# Designing a minibinder against a Rhodococcus (2Fe-2S)-binding protein

Our target was a (2Fe-2S)-binding protein from Rhodococcus. Its site combined a loop rich in glycine and cysteine with a neighbouring helix bearing both acidic and hydrophobic side chains.

Target sequence: MTKVTYHLPDGTSARIDVEPGETLMNAALRNNLPGIVAECGGSCACATCHVHLPKKYSYCFTPPTDEETDLIAYLDAADDESRLSCQLVVDDSDNEIHIRVADSR

The starting minibinder, 79 residues long: QNSSSSSSSPKERRAAARIYSFYLRQIRKLIEEAKRRGEIDKARRRIRLELKTFNKIMRKIRLLGYIVELEEAIEELLN

Modelled complex:
């Protein structure tokens, strides 16, 4: 069971237990994270939710495909830590991960 | 030499093809899960949100044919 803390642009955070094989996007949506719908309502990029993944956690996930990289290049808030949360699949380890939901503003 | 109306570059055409493949793959997963849960109407609403960003990108690249192609693929997956 991986524990994931989502840091929202308004400074609040939420911690979710994410099941193996689940994406970070689906875990957030299933738990109705407060503020995600409001933050993503006008800027949600394909409901995959653009996030920033600190480099120290990059080893927990597969690297981005060329497809993900090309899509991210069209997102205004992208930087070198940008990922799409629909592509971040947790494994069966007992990790604790912190991510930041992108600020579309 | 029949590229008279096209303004997209070879690089942009490659990116559009990759972005199309990404969206089709994500939407297929969403539809498959919705069929298992009996939540097709909910899935249609989520797909509309996905399409907003996709269509914006294809308009920016000026490859509008992908918009039609993705819509056709979605209807095939839903049937």
């Amino acid at each position: 069971m991986t524990k994931v803390t989502y840091h929202l642009p308004d400074g609040t955070s939420a911690r979710i237990d994410v099941e193996p094989g689940e994406t970070l996007m689906n875990a957030a949506l299933r738990n109705n994270l407060p503020g995600i719908v409001a933050e993503c309502g006008g800027s949600c990029a394909c409901a995959t939710c653009h996030v920033h993944l600190p480099k120290k956690y990059s080893y927990c996930f597969t690297p981005p495909t060329d497809e993900e990289t090309d899509l991210i290049a069209y997102l205004d808030a992208a930087d070198d830590e940008s990922r799409l949360s629909c592509q971040l699949v947790v494994d069966d380890s007992d990790n604790e991960i912190h991510i930041r939901v992108a600020d579309s503003r | 030499q029949n590229s008279s109306s096209s303004s997209s570059s070879p690089k942009e055409r490659r990116a559009a093809a990759r972005i199309y493949s990404f969206y089709l793959r994500q939407i297929r997963k969403l539809i498959e899960e919705a069929k298992r849960r009996g939540e097709i109407d909910k899935a249609r609403r989520r797909i509309r949100l996905e399409l907003k960003t996709f269509n914006k990108i294809m308009r920016k690249i000026r490859l509008l044919g992908y918009i039609v192609e993705l819509e056709e693929a979605i209807e095939e997956l839903l049937n």

Let us get oriented. On the binder's first helix, Arg18 and Arg25 formed salt bridges with target Asp70 and Glu67, respectively, while Ile19, Phe22 and Tyr23 gathered around target Leu71. Its second helix reached the target's loop at Cys44 to Cys46, and also target Tyr74.

Nothing was tested in the laboratory: all structures and effects on binding were a model's predictions. Each design was made by scripted substitutions in the best design so far, which we will call the parent.

## 1. Arg46Met/Leu49Arg

We begin on the binder's second helix, where Arg46 only grazed target Met25, Asn26 and Leu29, and Leu49 had no lasting partner. The design ranked better and became the parent.

The pose shifted. Met46 lay against target Glu39 and Gly41, binder Gln26 reached target Cys44, and binder Glu50 hydrogen-bonded to the backbone of target Cys46. These loop contacts may have outweighed placing Arg49 near the target's like-charged Arg105, but neither substitution was tested alone.

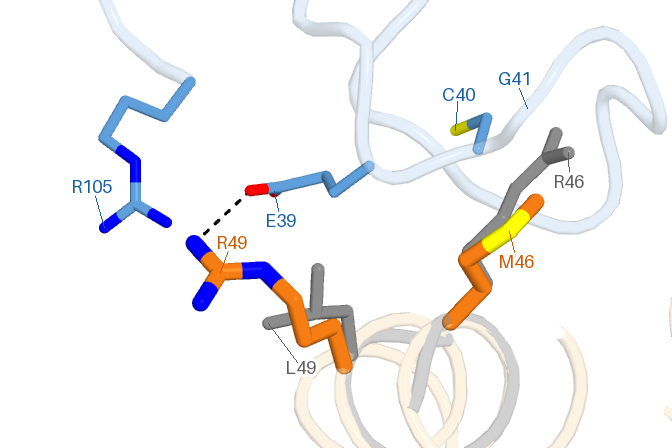
Arg46Met/Leu49Arg near target Glu39, Gly41 and Arg105, with the old binder laid onto the new pose, old side chains gray, new ones orange and target residues blue. Here and below, any dashes link polar atoms that lie close in one sampled model; the text follows the consensus of the predictions, so the two can differ.

## 2. Arg18Phe

Binder Arg18 touched target Asp66 and Glu67 besides pairing with Asp70. With phenylalanine there, the modelled interface deteriorated. The ring kept only the Glu67 contact, and several contacts elsewhere disappeared, including binder Glu50's hydrogen bond. A nonpolar ring probably had little to offer this acidic patch.

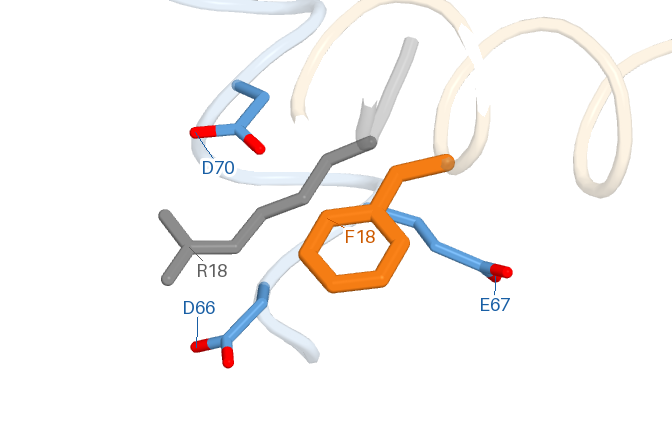
Arg18Phe beside target Asp66, Glu67 and Asp70.

## 3. Leu30Phe/Glu50Leu

Leu30, on the binder's first helix, rested against target Ser43, while Glu50, on the second, touched target Ala45 and bonded to the Cys46 backbone. This pair ranked worse.

Phe30 found no stable contact. Leu50 still touched target Ala45 and Cys46, but its side chain could not hydrogen-bond, a plausible cost that this pair did not isolate.

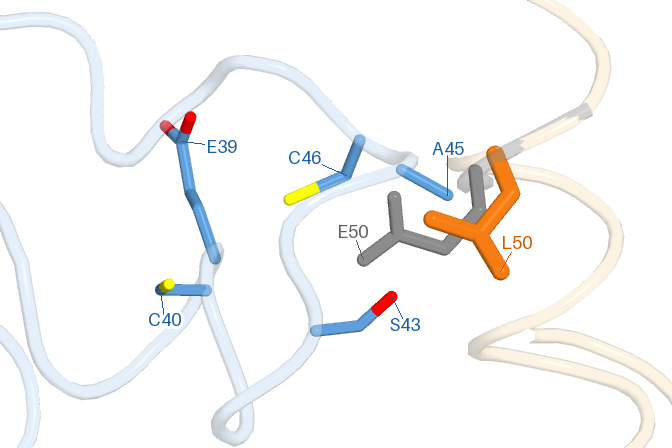
Glu50Leu with target Ser43, Ala45 and Cys46.

## 4. Leu30Gln/Ile61Val

Here binder Leu30, beside target Ser43, changed along with second-helix Ile61, beside target Tyr74. The substitutions were predicted to be tolerated, ranking about level, and the parent stayed.

Gln30 hydrogen-bonded to Ser43 and Val61 still reached Tyr74, but binder Glu50 lost its bond to the target backbone. Gain and loss may have cancelled.

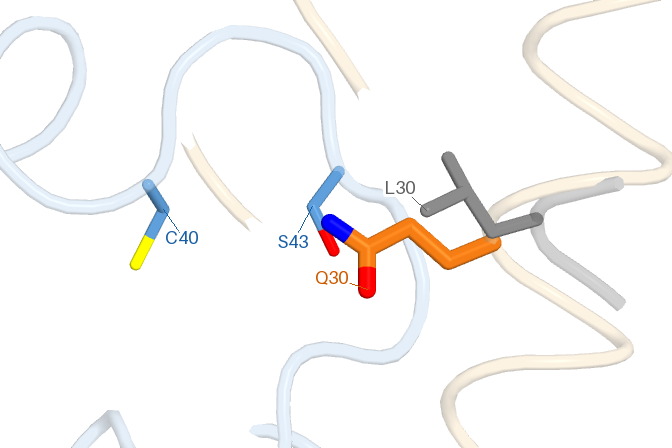
Leu30Gln near target Cys40 and Ser43.

## 5. Arg18Asn

Now back to binder Arg18, which lay along target Asp66 and Glu67 and formed a salt bridge with Asp70. Asparagine was predicted to be advantageous and was carried forward.

Asn18 touched Glu67 and Asp70 and hydrogen-bonded to the latter. So a positive charge was not required here. Perhaps the short amide satisfied the carboxylate without the cost of immobilizing a long, flexible side chain.

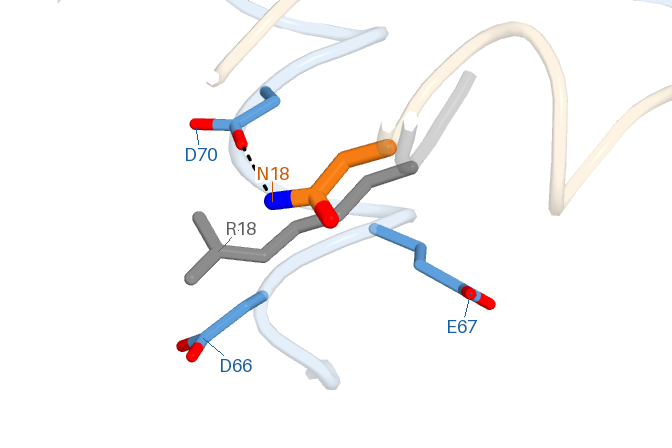
Arg18Asn facing target Asp66, Glu67 and Asp70.

## 6. Asn18Glu

The binder's new Asn18, hydrogen-bonded to target Asp70, next became glutamate. The design ranked far worse. Glu18 still touched target Glu67, but put a negative charge near Asp70 where a donor had been, so repulsion probably compounded the missing bond.

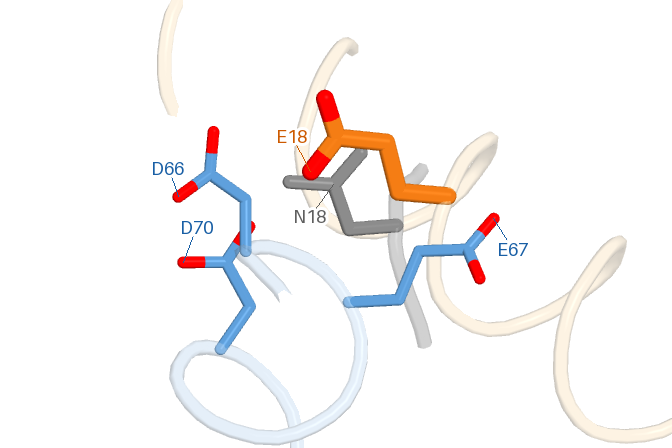
Asn18Glu alongside target Asp66, Glu67 and Asp70.

## 7. Phe22Tyr/Arg25Tyr

On the binder's first helix, Phe22 nestled among target Glu67, Leu71, Leu84 and Gln87, and Arg25 paired with Glu67. Two tyrosines in their place were predicted to be damaging.

Tyr22 hydrogen-bonded to the backbone of target Cys44 but left Gln87, and Tyr25 made no consistent contact. The new bond apparently failed to repay the lost salt bridge, the altered packing, or both.

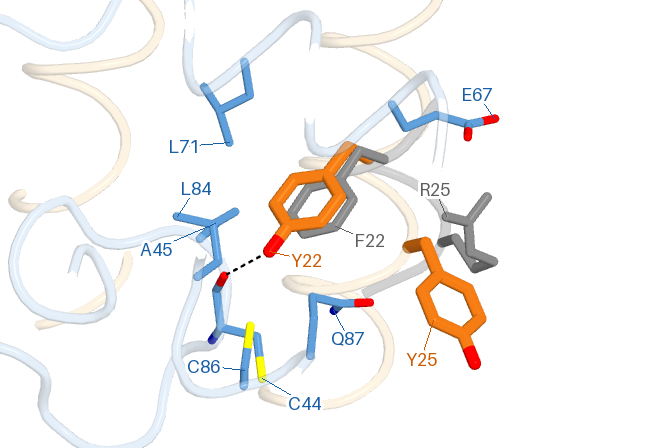
Phe22Tyr/Arg25Tyr with target Cys44, Glu67, Leu71 and Leu84.

## 8. Asn18Leu/Phe22Met

This design replaced both the binder's amide bonded to target Asp70 and its ring against target Leu71 and Leu84. It ranked far worse, and the binder could not be placed reliably. That left no contacts to interpret, though disturbing a polar and a hydrophobic anchor together may have been too much.

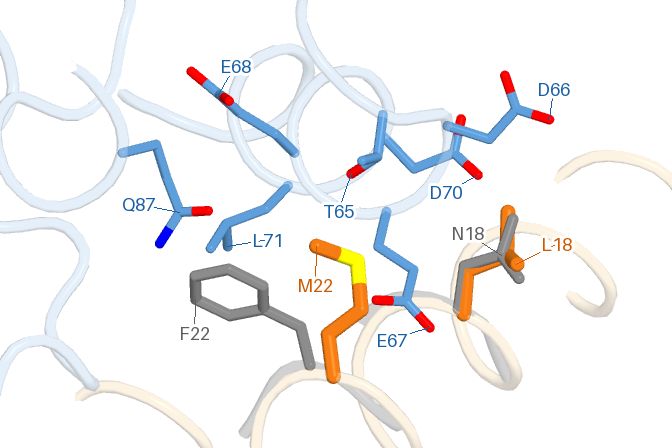
Asn18Leu/Phe22Met laid onto the parent's pose, near target Glu67, Asp70 and Leu71.

## 9. Ser21Arg/Leu30Phe

Along the binder's first helix, Ser21 scarcely reached target Glu67, and Leu30 touched target Ser43. The modelled interface improved, and both substitutions passed into the parent.

Arg21 formed a salt bridge with Glu67, joining binder Arg25, while Phe30 covered target Gly42 and Ser43. Charge pairing and a flat ring against exposed glycine could each have helped. Recall, though, that Phe30 found no partner in design 3, so its fit seemed to depend on context.

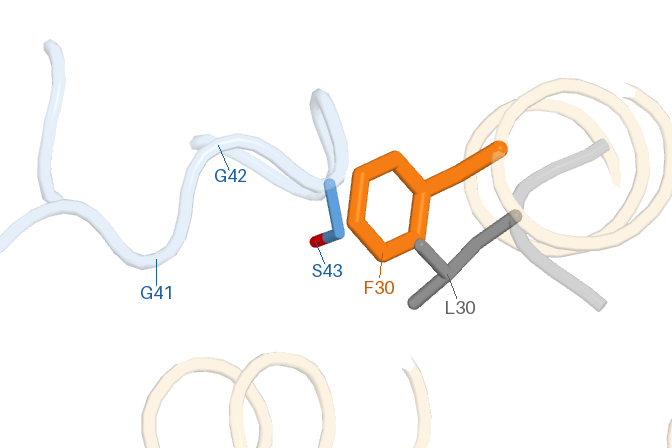
Leu30Phe beside target Gly41, Gly42 and Ser43.

## 10. Asn18His/Arg21Asn

Binder Asn18 and Arg21 engaged target Asp70 and Glu67, respectively. Exchanging both gave a design that ranked worse.

His18 preserved the hydrogen bond to Asp70, whereas Asn21 hardly met Glu67. The lost salt bridge seemed the likelier cause, and a new bond from binder Glu50 to the backbone of target Ala45 did not rescue the design.

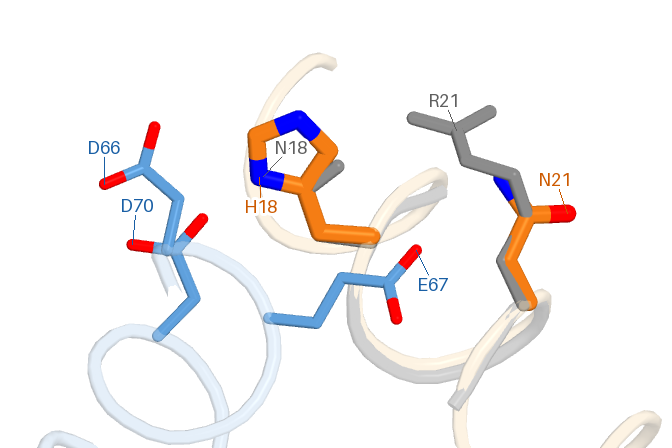
Asn18His/Arg21Asn near target Asp66, Glu67 and Asp70.

## 11. Phe22Met

What about changing only binder Phe22, seated among target Glu67, Leu71, Leu84 and Gln87? Methionine was predicted to be damaging.

It kept all those partners and added target Glu68, so the contacts alone did not explain the result. A rigid ring may simply have filled the space better than a flexible chain.

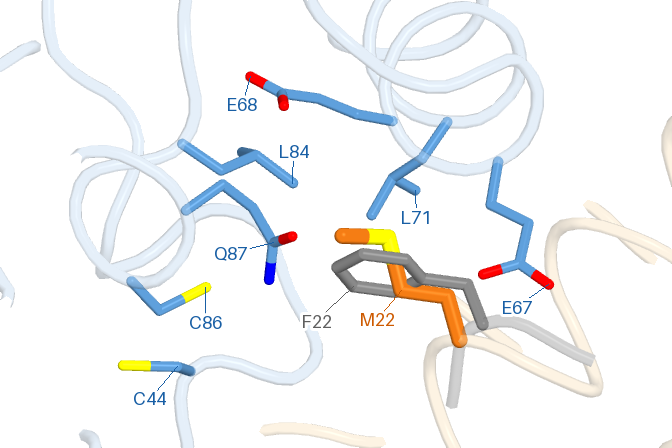
Phe22Met among target Glu67, Glu68, Leu71, Leu84 and Gln87.

## 12. Phe22Tyr/Arg25Leu

Binder Phe22, against the target's two leucines, again became tyrosine, while leucine replaced Arg25, a partner of target Glu67. The modelled interface deteriorated.

As in design 7, Tyr22 bonded to the backbone of target Cys44 and left Gln87, and position 25 lost its hold. Tyrosine was never tried with Arg25 intact, so we cannot divide the blame.

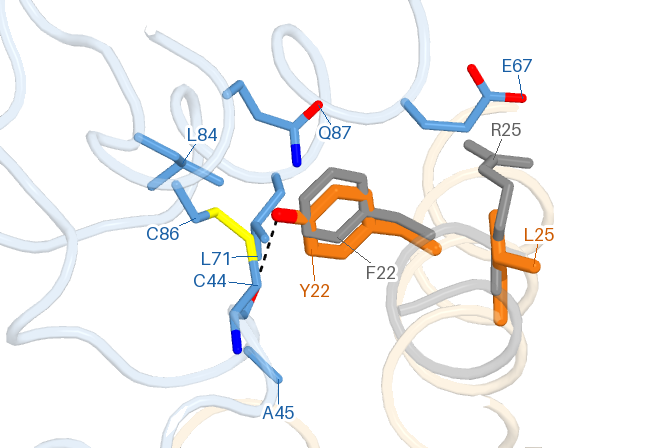
Phe22Tyr/Arg25Leu near target Cys44, Glu67, Leu71 and Leu84.

## 13. Phe22Glu/Ile61Val

Next, binder Phe22, beside target Glu67 and Leu71, changed together with Ile61, beside target Tyr74. This ranked far worse, with no dependable binding pose.

Valine had appeared in the tolerated design 4, which pointed suspicion at Glu22. Burying a carboxylate among leucines and next to another acid would likely be costly.

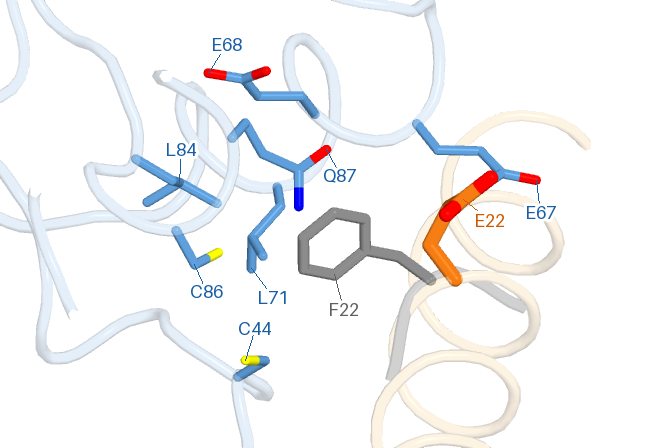
Phe22Glu laid onto the parent's pose, with target Glu67, Leu71 and Leu84.

## 14. Glu50Met

In this parent, binder Glu50 hydrogen-bonded to the backbone of target Gly41 and Gly42 and touched Ser43. With methionine, the design ranked worse.

Met50 lay against target Cys44 and Ala45 without those bonds. Binder Tyr23 also lost target Ala45, and binder Phe30 lost target Gly42. The carboxylate had probably held the loop in register by accepting bonds from its backbone amides.

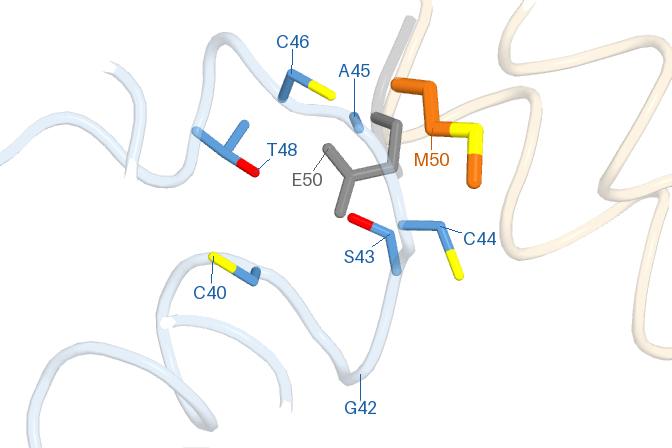
Glu50Met near target Gly42, Ser43, Cys44 and Ala45.

## 15. Arg21Gln/Phe30Met

Binder Arg21 paired with target Glu67, and Phe30 covered target Gly42 and Ser43. Substituting both was predicted to be damaging. Gln21 merely brushed Glu67, and Met30 retained only Ser43. Either loss could have mattered, although the first echoed design 10.

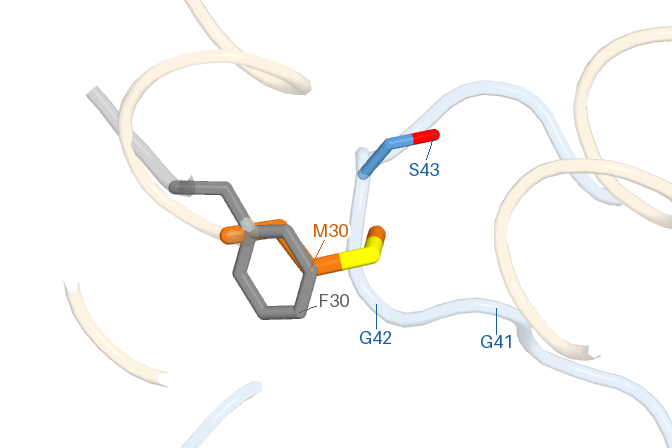
Phe30Met against target Gly41, Gly42 and Ser43.

## 16. Ile27Leu/Glu50Asp

Ile27, on the binder's first helix, touched target Ala45, while Glu50 bonded to the target's glycines. The ranking was essentially unchanged, and the parent was kept.

Leu27 still met Ala45. Asp50 preserved the backbone bonds to target Gly41 and Gly42 and added bonds to Ser43. The carboxylate seemed to matter more than the length of its tether.

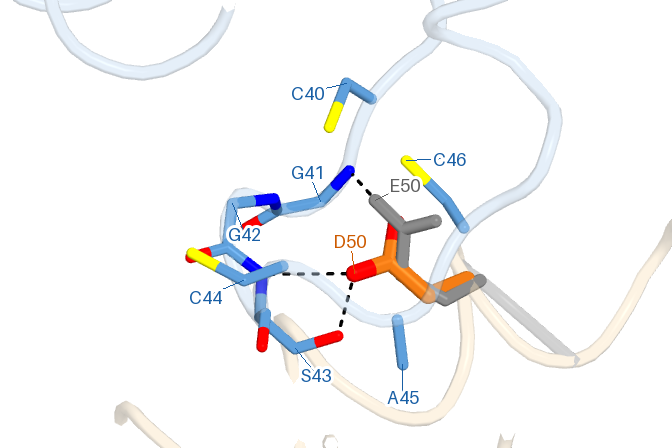
Glu50Asp with target Gly41, Gly42, Ser43 and Cys46.

## 17. Gln26Ser

Gln26, on the binder's first helix, rested on target Cys44. Serine was predicted to be tolerated, with no clear gain, and was not carried forward. It maintained that contact, while binder Tyr23 gained a hydrogen bond to the backbone of target Ala45. Glutamine's length was apparently dispensable.

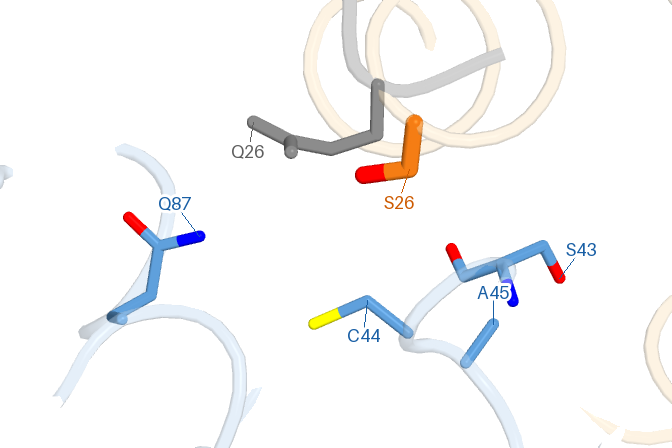
Gln26Ser beside target Ser43, Cys44, Ala45 and Gln87.

## 18. Tyr23Gln/Gln26Arg

Binder Tyr23 spanned target Ala45 and Leu71, and Gln26 met target Cys44. When both changed, the modelled interface deteriorated.

Gln23 kept Ala45 but lost Leu71, while Arg26 hydrogen-bonded to the Cys44 backbone. Losing the aromatic link between the target's loop and helix was a plausible cause, though arginine could also have contributed.

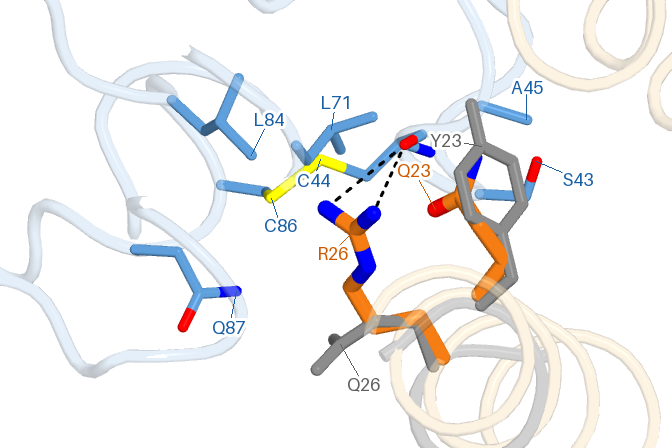
Tyr23Gln/Gln26Arg near target Cys44, Ala45 and Leu71.

## 19. Phe30Met/Met46Ala

Binder Phe30 lay over target Gly42 and Ser43, and binder Met46 against target Gly41. This design ranked about level with the parent and did not replace it.

Met30 touched only Ser43, Ala46 just skimmed target Cys40 and Ser43, and binder Tyr23 and Gln26 lost their loop contacts. This thinner packing did not explain why the ranking held.

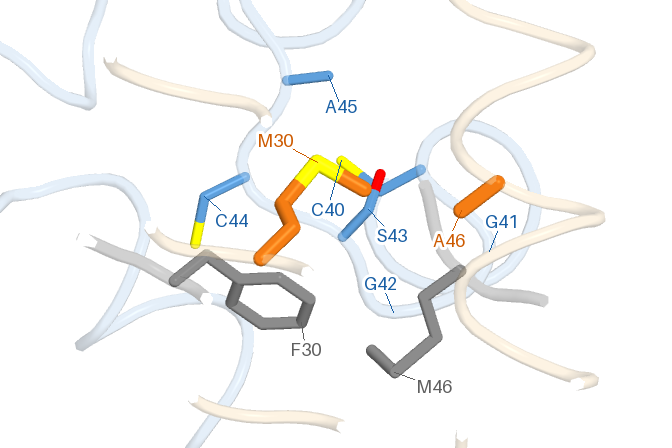
Phe30Met/Met46Ala along the target loop from Cys40 to Ala45.

## What the predictions favored

The best design overall was design 9, which ranked far better than the start and carried Arg18Asn/Ser21Arg/Leu30Phe/Arg46Met/Leu49Arg. Its interface was predicted with confidence.

Final sequence: QNSSSSSSSPKERRAAANIYRFYLRQIRKFIEEAKRRGEIDKARRMIRRELKTFNKIMRKIRLLGYIVELEEAIEELLN

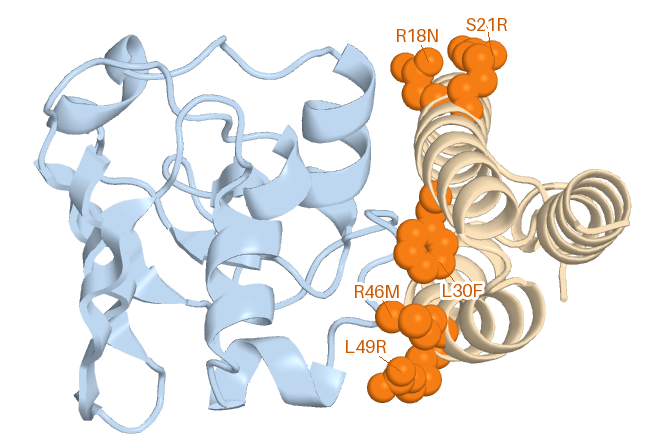
The whole final complex, with the target pale blue, the binder pale orange and side chains that differ from the start as orange spheres.

So what did this target want? At the centre, the predictions favored phenylalanine at binder position 22 against target Leu71 and Leu84, flanked by binder Ile19 and Tyr23. At the acidic edge, they favored a compact hydrogen-bond donor, asparagine, at binder position 18 for target Asp70, and arginines at 21 and 25 for target Glu67. The evidence for those arginines and Tyr23 came only from paired substitutions.

At the loop, they favored a carboxylate at binder position 50, glutamate or aspartate, facing the backbone of target Gly41 and Gly42. Binder positions 26, 27, 30 and 46 accepted some alternatives. Binder Ile57 and Ile61 against target Tyr74, and binder Lys56 paired with target Asp76, extended the modelled interface, though none was tested alone.

The designs to avoid, by these predictions, put an acid or a nonpolar side chain at binder position 18, removed the ring at 22, gave up a salt bridge to target Glu67, or made binder position 50 hydrophobic. An extra hydrogen bond elsewhere was no guarantee of a better design.